User: The target is the DUF6415 family natural product biosynthesis protein from Streptomyces.

Target sequence: MSDTREMASGTAPLDLATMREAVDRLLDPDAVPDALPPVREELVTLTLQIRGHLQLILSELEQSIGRLQPGSVCRYTLRQCLWEAHSRLEAQPSSRYGGEVGHARRLARVLRALCEHYEQMAQPPS

Starting nanobody, numbered sequentially: QVQLVESGGGLVQAGGSLRLSCAASGSISRIYLMGWYRQAPGKQRDFLAVILSSGNPYYADSVKGRFTISRDNAKNTAYLQMNSLKVEDTAVYYCAAVDSRSGDEDYWGQGTQVTVSS

The two are predicted to dock like this:
Amino acid sequence: MSDTREMASGTAPLDLATMREAVDRLLDPDAVPDALPPVREELVTLTLQIRGHLQLILSELEQSIGRLQPGSVCRYTLRQCLWEAHSRLEAQPSSRYGGEVGHARRLARVLRALCEHYEQMAQPPS
Amino acid sequence: QVQLVESGGGLVQAGGSLRLSCAASGSISRIYLMGWYRQAPGKQRDFLAVILSSGNPYYADSVKGRFTISRDNAKNTAYLQMNSLKVEDTAVYYCAAVDSRSGDEDYWGQGTQVTVSS
Repeated sequence: MSDTREMASGTAPLDLATMREAVDRLLDPDAVPDALPPVREELVTLTLQIRGHLQLILSELEQSIGRLQPGSVCRYTLRQCLWEAHSRLEAQPSSRYGGEVGHARRLARVLRALCEHYEQMAQPPS
Repeated sequence: QVQLVESGGGLVQAGGSLRLSCAASGSISRIYLMGWYRQAPGKQRDFLAVILSSGNPYYADSVKGRFTISRDNAKNTAYLQMNSLKVEDTAVYYCAAVDSRSGDEDYWGQGTQVTVSS
């Protein structure tokens, strides 16, 4: 049995369930009715939460990417995701691309992708 | 093990479209990533697109806006819709996948030829 690199016992692992909950509030059609986006106060709160989650998961993944084999599909894909996450964090909302709701959803989509990468990297090799 | 079989390649005129398919089979727990690469004669294999199990896609700049990747999780199949094809797109197109339990090991198909004529 191979042991997954333990999350340091003095360091809490990332709470993906909480991160995914915020993502689902913006991206799940049942949670965000097509005709009614989140009210403005909730949208501001979700956007701040997702930005905070992105900062945390980016820090962890940037420290971890070197463990992936050079040239692997996983490593290349994660690098693209990290680049996109930084770009989305620097971007401003655009009325052409859905305003504040569109911006929040773009952040949520990249957070969803990073959560998948984090979860994959926590899996032990077989 | 995971086996990948590409289909949909062929000869097409510049400006035309093709849709490639990649079906995964074998001992699959969950396919984390499916993607497309291509290799022209004498060139290195180039990344084109990848899609996560959640449906998040990522594209190389050279094909962004012209190519669309999608997947059907029920069929363990990924698709690459290629529009506005150029002679420069001529290559062997390879499907790649990563199974969620295999660590970072990549699985590759045998490739399908795409030839774009002027």

Model: All structures and outcomes here are a model's predictions, with no binding measurements behind them.

User: The first candidate changes the binder's N to T at position 56, in CDR2. What happens?

Model: The mutation is predicted to be deleterious. N56 hydrogen bonds to the target's R112 and the backbone of R109, and rests against A113. Threonine only grazes them, probably because it is too short, and the binder's Y58 also loses its hydrogen bond to target E84.

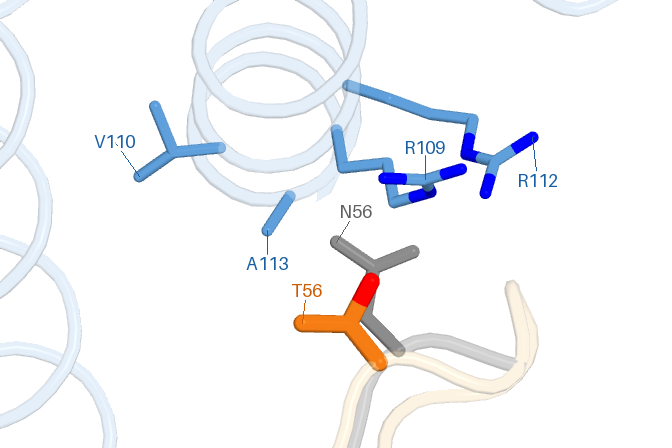
N to T at position 56, with the old side chain gray, the new one orange and target R109, V110, R112 and A113 blue. The close-ups each come from a single predicted structure, whose polar contacts are dashed; a bond that most other predictions lack is treated as absent in the text.

User: What about L to A at position 52, also in CDR2?

Model: By the model, this candidate is far less likely to bind. L52 lies against the target's helical A113 and E116, and with alanine no reliable complex emerges. Leucine's nonpolar bulk seems to fill a space that a methyl group cannot.

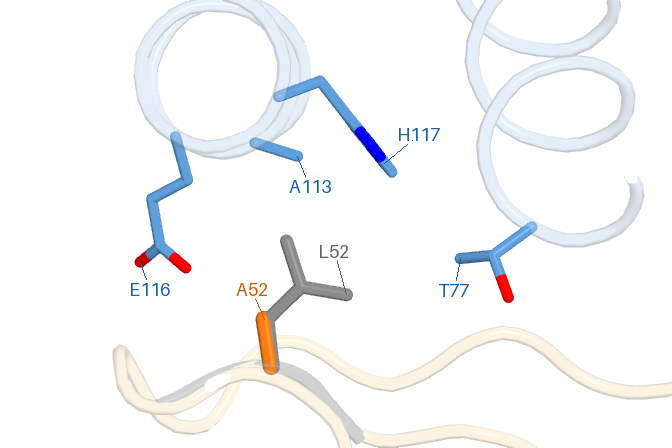
L to A at position 52, overlaid on the earlier pose, near target T77, A113, E116 and H117.

User: And D to A at position 104, in CDR3?

Model: The predicted effect is neutral, so D104 stays. Aspartate touches target C74 and hydrogen bonds to the Q69 backbone, while alanine makes no lasting contact. Those interactions appear dispensable here.

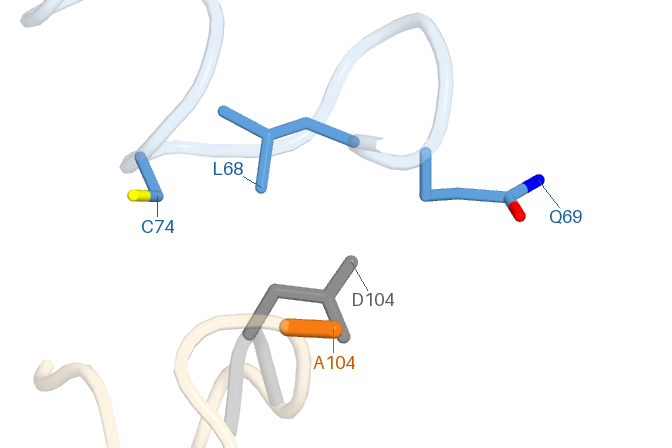
D to A at position 104, with target L68, Q69 and C74.

User: Suppose CDR2 takes both L to H at position 52 and N to S at position 56?

Model: The pair is predicted to be strongly deleterious. The binder can no longer be placed with confidence, leaving no trustworthy counterpart to the old contacts with target R109, R112, A113 and E116. This candidate cannot separate the two mutations' effects.

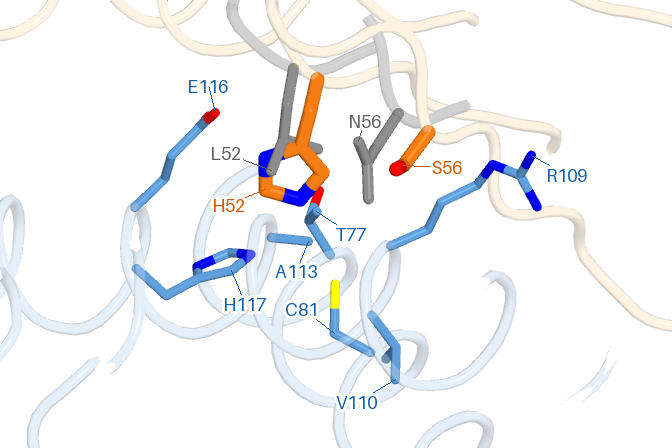
L to H at position 52 and N to S at position 56, near target R109, A113, E116 and H117.

User: How does R to S at position 101, in CDR3, fare?

Model: It leaves the design about as likely to bind, by the model, and is not kept. R101 only brushes target Q123 and S126. Serine gains a hydrogen bond to S126 through its backbone, while binder Y58 loses its bond to target E84.

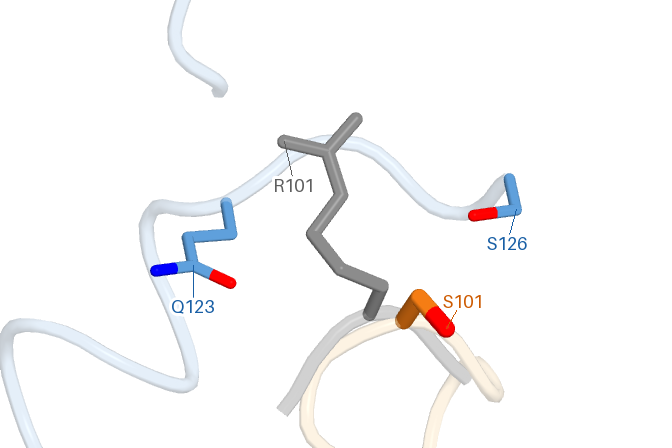
R to S at position 101, with target Q123 and S126.

User: What of S to L at position 53, in CDR2, with D to G at position 104?

Model: Together they are predicted to be deleterious. The S53 side chain hydrogen bonds to target E116, which leucine can do only through its backbone. Glycine gives up the contacts with target Q69 and C74, and binder S100 loses its backbone bond to target Q120. Neither mutation can be singled out.

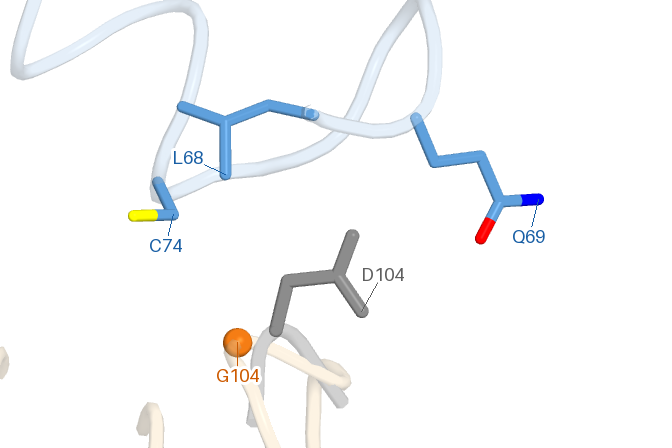
D to G at position 104, with target L68, Q69 and C74.

User: What does G to R at position 103, in CDR3, do?

Model: It is predicted to be beneficial, and this becomes the best design so far. Glycine offers just a backbone hydrogen bond to target Q120. Arginine keeps that, lies against L68, M121, Q123 and P125, and hydrogen bonds to the backbones of M121 and Q123, while its own backbone pairs with that of P124. Its length and donor-rich tip plausibly suit the exposed backbone where the target's helix gives way to a loop.

Nearby, the binder's D99 and S102 replace S100 in bonding to target Q120, and D104 gains a bond to target S126.

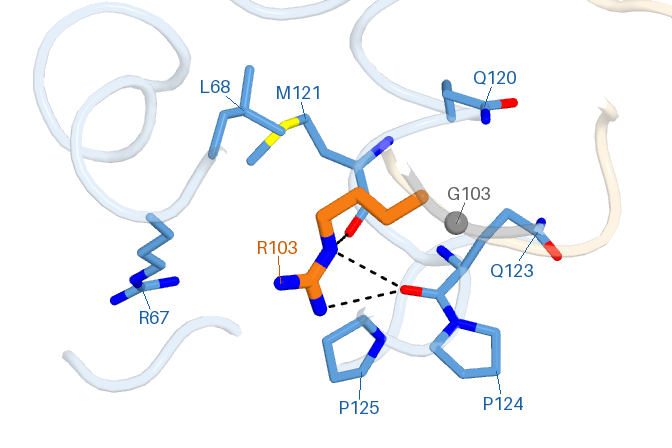
G to R at position 103, with target R67, L68, Q120, M121 and Q123 to P125.

User: With R103 in place, what about Y to P at position 32, in CDR1?

Model: Binding becomes far less likely, by the model. Y32 sits against target E116, H117 and Q120 and hydrogen bonds to H117, whereas the proline variant has no dependable placement. Proline removes the aromatic ring and restricts the backbone, and either could be responsible.

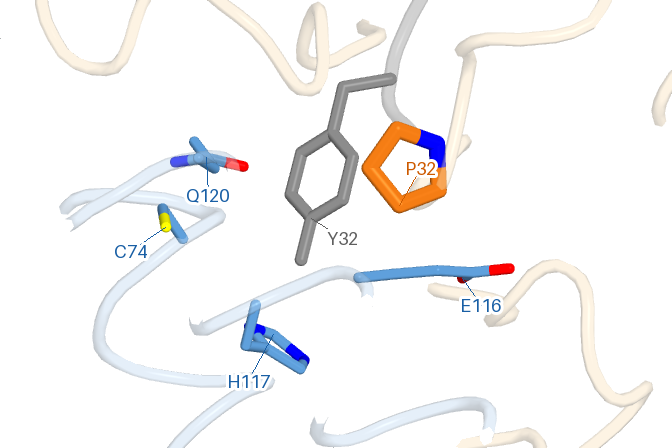
Y to P at position 32, with target C74, E116, H117 and Q120.

User: And S to Y at position 53 with S to V at position 54, both in CDR2?

Model: This candidate is more likely to bind, by the model, and both mutations carry forward. The serines hydrogen bond to target E116, and S54 touches R112. Afterwards valine rests against both, while tyrosine only skims E116. Valine may suit the carbon stems of those charged side chains, but neither mutation is isolated, and with hydrogen bonds lost the contacts do not clearly explain the gain.

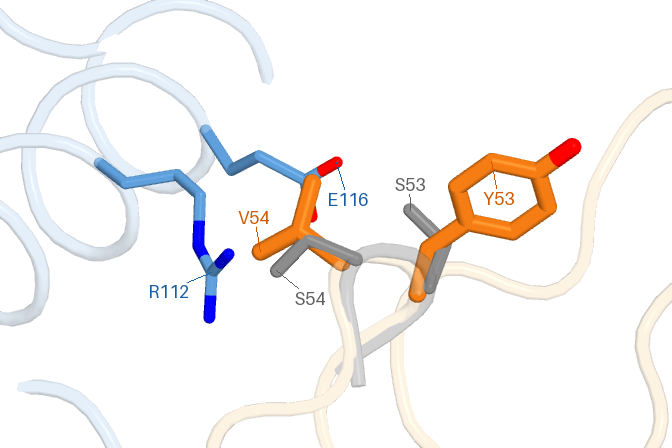
S to Y at position 53 and S to V at position 54, with target R112 and E116.

User: What happens with N to S at position 56 by itself?

Model: The model predicts a deleterious effect. Like threonine, serine makes only glancing contact with target R109, R112 and A113. A short hydroxyl side chain apparently cannot replace the amide, which reaches farther to donate and accept hydrogen bonds.

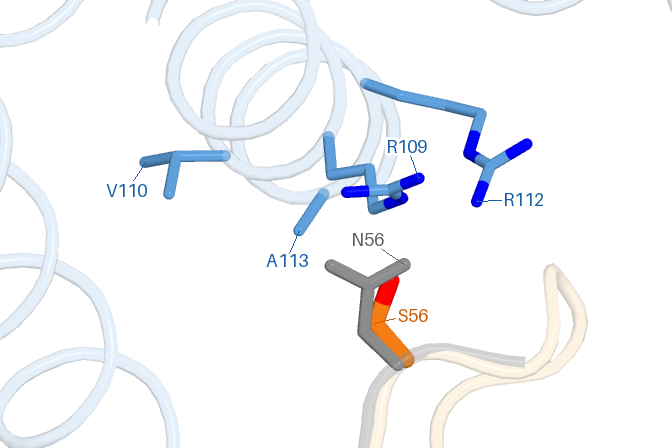
N to S at position 56, with target R109, V110, R112 and A113.

User: How about R to K at position 103?

Model: That is predicted to be strongly deleterious. The binder shifts, and lysine lands against target W83, away from arginine's partners at L68 and Q120 to P125. Binder L52 also loses target A113. Positive charge alone seems insufficient, perhaps because lysine lacks arginine's flat, branched array of donors.

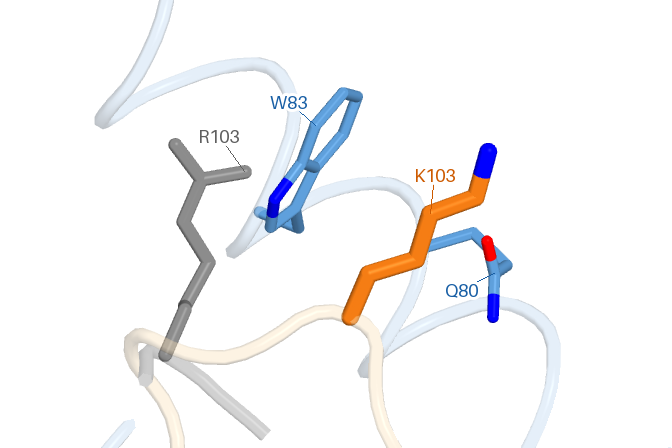
R to K at position 103, with the old binder overlaid on the new pose, near target Q80 and W83.

User: What if CDR1 takes Y to W at position 32 and L to F at position 33?

Model: The model makes this candidate much less likely to bind. Tryptophan still meets target E116 and Q120 but loses C74 and the hydrogen bond to H117. Phenylalanine keeps leucine's contacts with target C74 and T77, but trades V73 for H117 and Q120. Two larger neighbors may crowd the helices, though their separate effects are unknown.

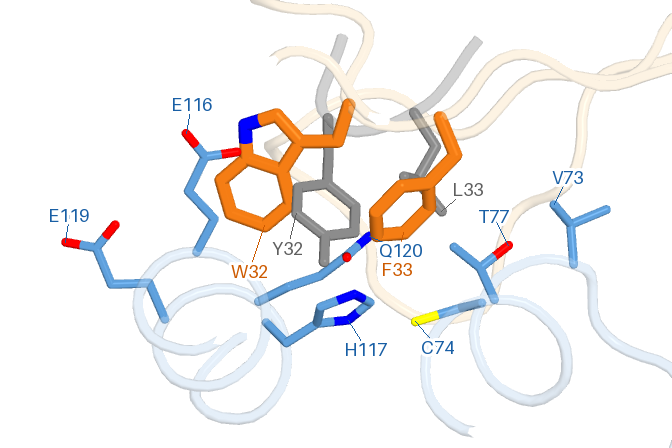
Y to W at position 32 and L to F at position 33, near target V73, C74, T77, E116, H117 and Q120.

User: And D to Y at position 99, in CDR3?

Model: It is predicted to be neutral and is not adopted. The D99 backbone hydrogen bonds to target Q120, which tyrosine hardly reaches. Binder S102 and R103 lose their bonds to Q120 too, suggesting that this network is not essential.

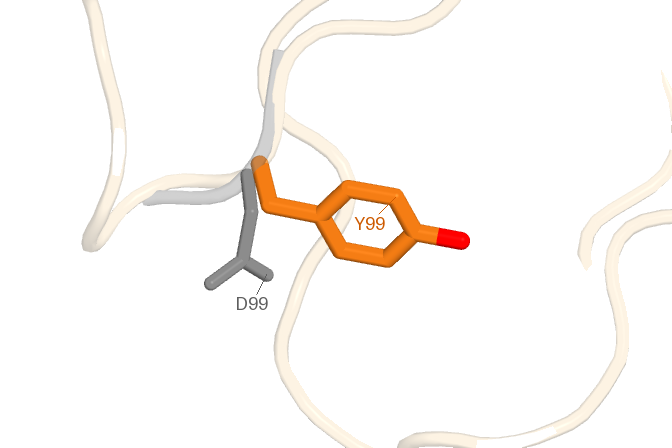
D to Y at position 99, with no target residue close enough to draw.

User: What about D to R at position 104?

Model: This one is less likely to bind, by the model. Arginine keeps aspartate's contact with target L68 but loses Q69 and comes close to R67. Since alanine is tolerated here in the starting design, repulsion or bulk is a likelier cause than the missing hydrogen bond.

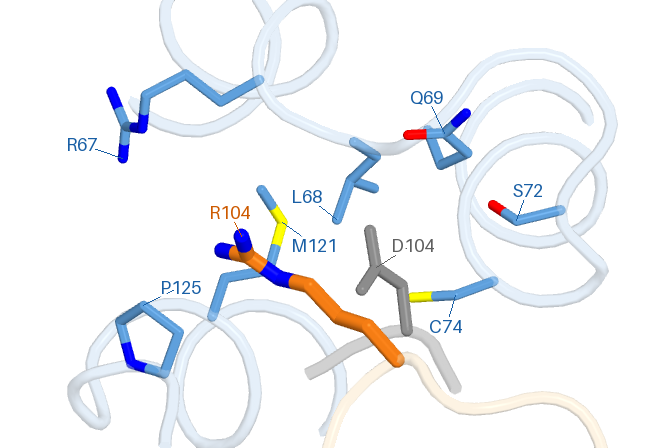
D to R at position 104, near target R67, L68 and Q69.

User: How does Y to H at position 32 turn out?

Model: The mutation is predicted to be beneficial and joins the best design so far. Histidine stays against target E116, H117 and Q120, lets go of C74, and hydrogen bonds to E116 in place of H117. Its compact ring may position a donor well for the glutamate.

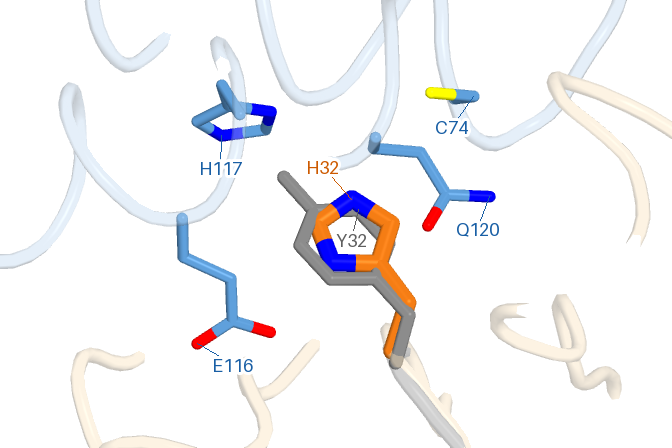
Y to H at position 32, with target C74, E116, H117 and Q120.

User: And L to Y at position 52?

Model: The prediction is strongly deleterious. Tyrosine retains leucine's contacts with target A113, E116 and H117 and even adds a hydrogen bond to H117. However, binder H32 loses its bond to E116 and its contact with H117, and binder L33 leaves target V73. Despite new contacts elsewhere, the larger ring appears to unseat CDR1.

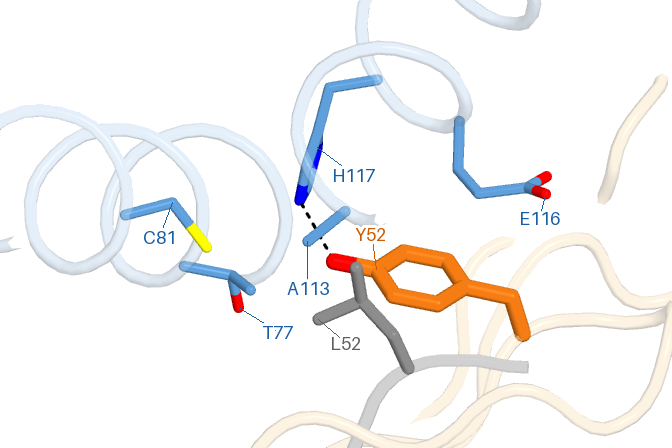
L to Y at position 52, with target T77, C81, A113, E116 and H117.

User: What does Y to D at position 53 do?

Model: It makes binding far less likely, by the model. In the best design so far, the Y53 backbone hydrogen bonds to target E116, but with aspartate no convincing complex forms. Repulsion between the two carboxylates is a plausible reason.

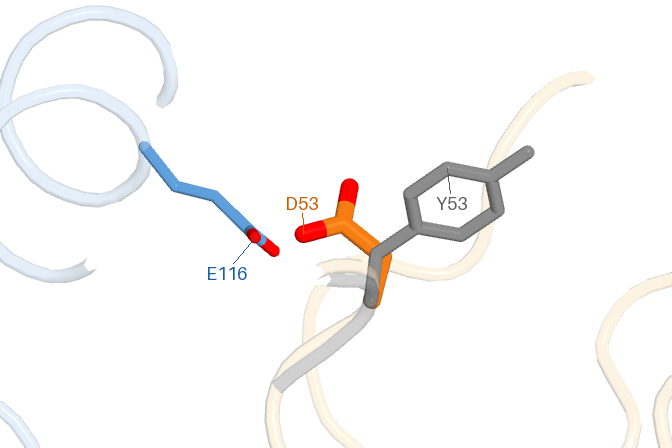
Y to D at position 53, overlaid on the earlier pose, with target E116.

User: What about S to Y at position 102, in CDR3?

Model: The model predicts a neutral effect, so serine stays. Both residues bond to target Q120 through their backbone. Tyrosine adds contacts with target P125 and S126, possibly offset by binder D104 and E105 losing interactions with S126, and D106 with target S72.

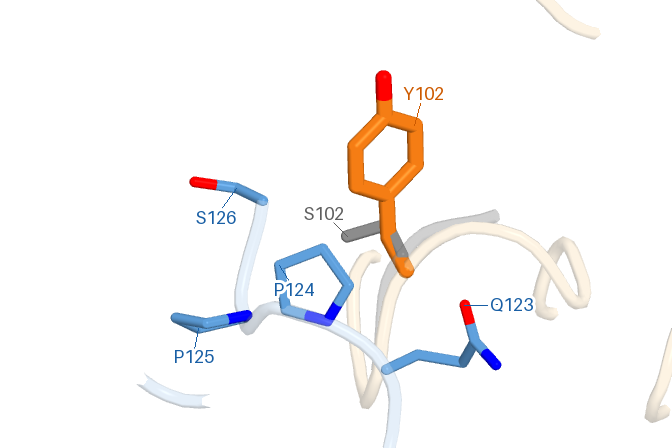
S to Y at position 102, with target Q123, P124, P125 and S126.

User: Which design is best overall, and what does this target want from a binder?

Model: The best design is: QVQLVESGGGLVQAGGSLRLSCAASGSISRIHLMGWYRQAPGKQRDFLAVILYVGNPYYADSVKGRFTISRDNAKNTAYLQMNSLKVEDTAVYYCAAVDSRSRDEDYWGQGTQVTVSS

It carries Y to H at position 32, S to Y at position 53, S to V at position 54 and G to R at position 103. By the model, it is far more likely to bind than the start, and its interface is predicted with confidence.

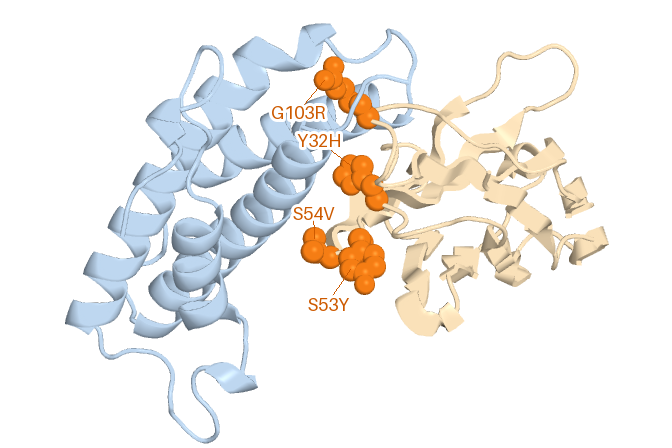
The final complex, with the target pale blue, the binder pale orange and side chains that differ from the start as orange spheres.

The predictions favor a close fit along the target's helix from R109 to M121. That calls for a compact, hydrogen-bonding ring at binder position 32, a medium-sized nonpolar leucine at 52 and an amide at 56, with Y53 and V54 favored as a pair. Where that helix ends, they favor arginine at 103 to engage the target's backbone.

The binder's L33, Y37, F47, V50, Y58, V98 and W108 cover the target's V73 to E84 stretch with largely nonpolar and aromatic side chains, though none is tested alone. Binder positions 99, 101 and 102 tolerate the mutations tried.

The predictions argue against shrinking or enlarging L52, shortening N56, proline at 32, larger rings at 32 and 33 together, and lysine at 103. They also disfavor aspartate at 53, near target E116, and arginine at 104, near target R67.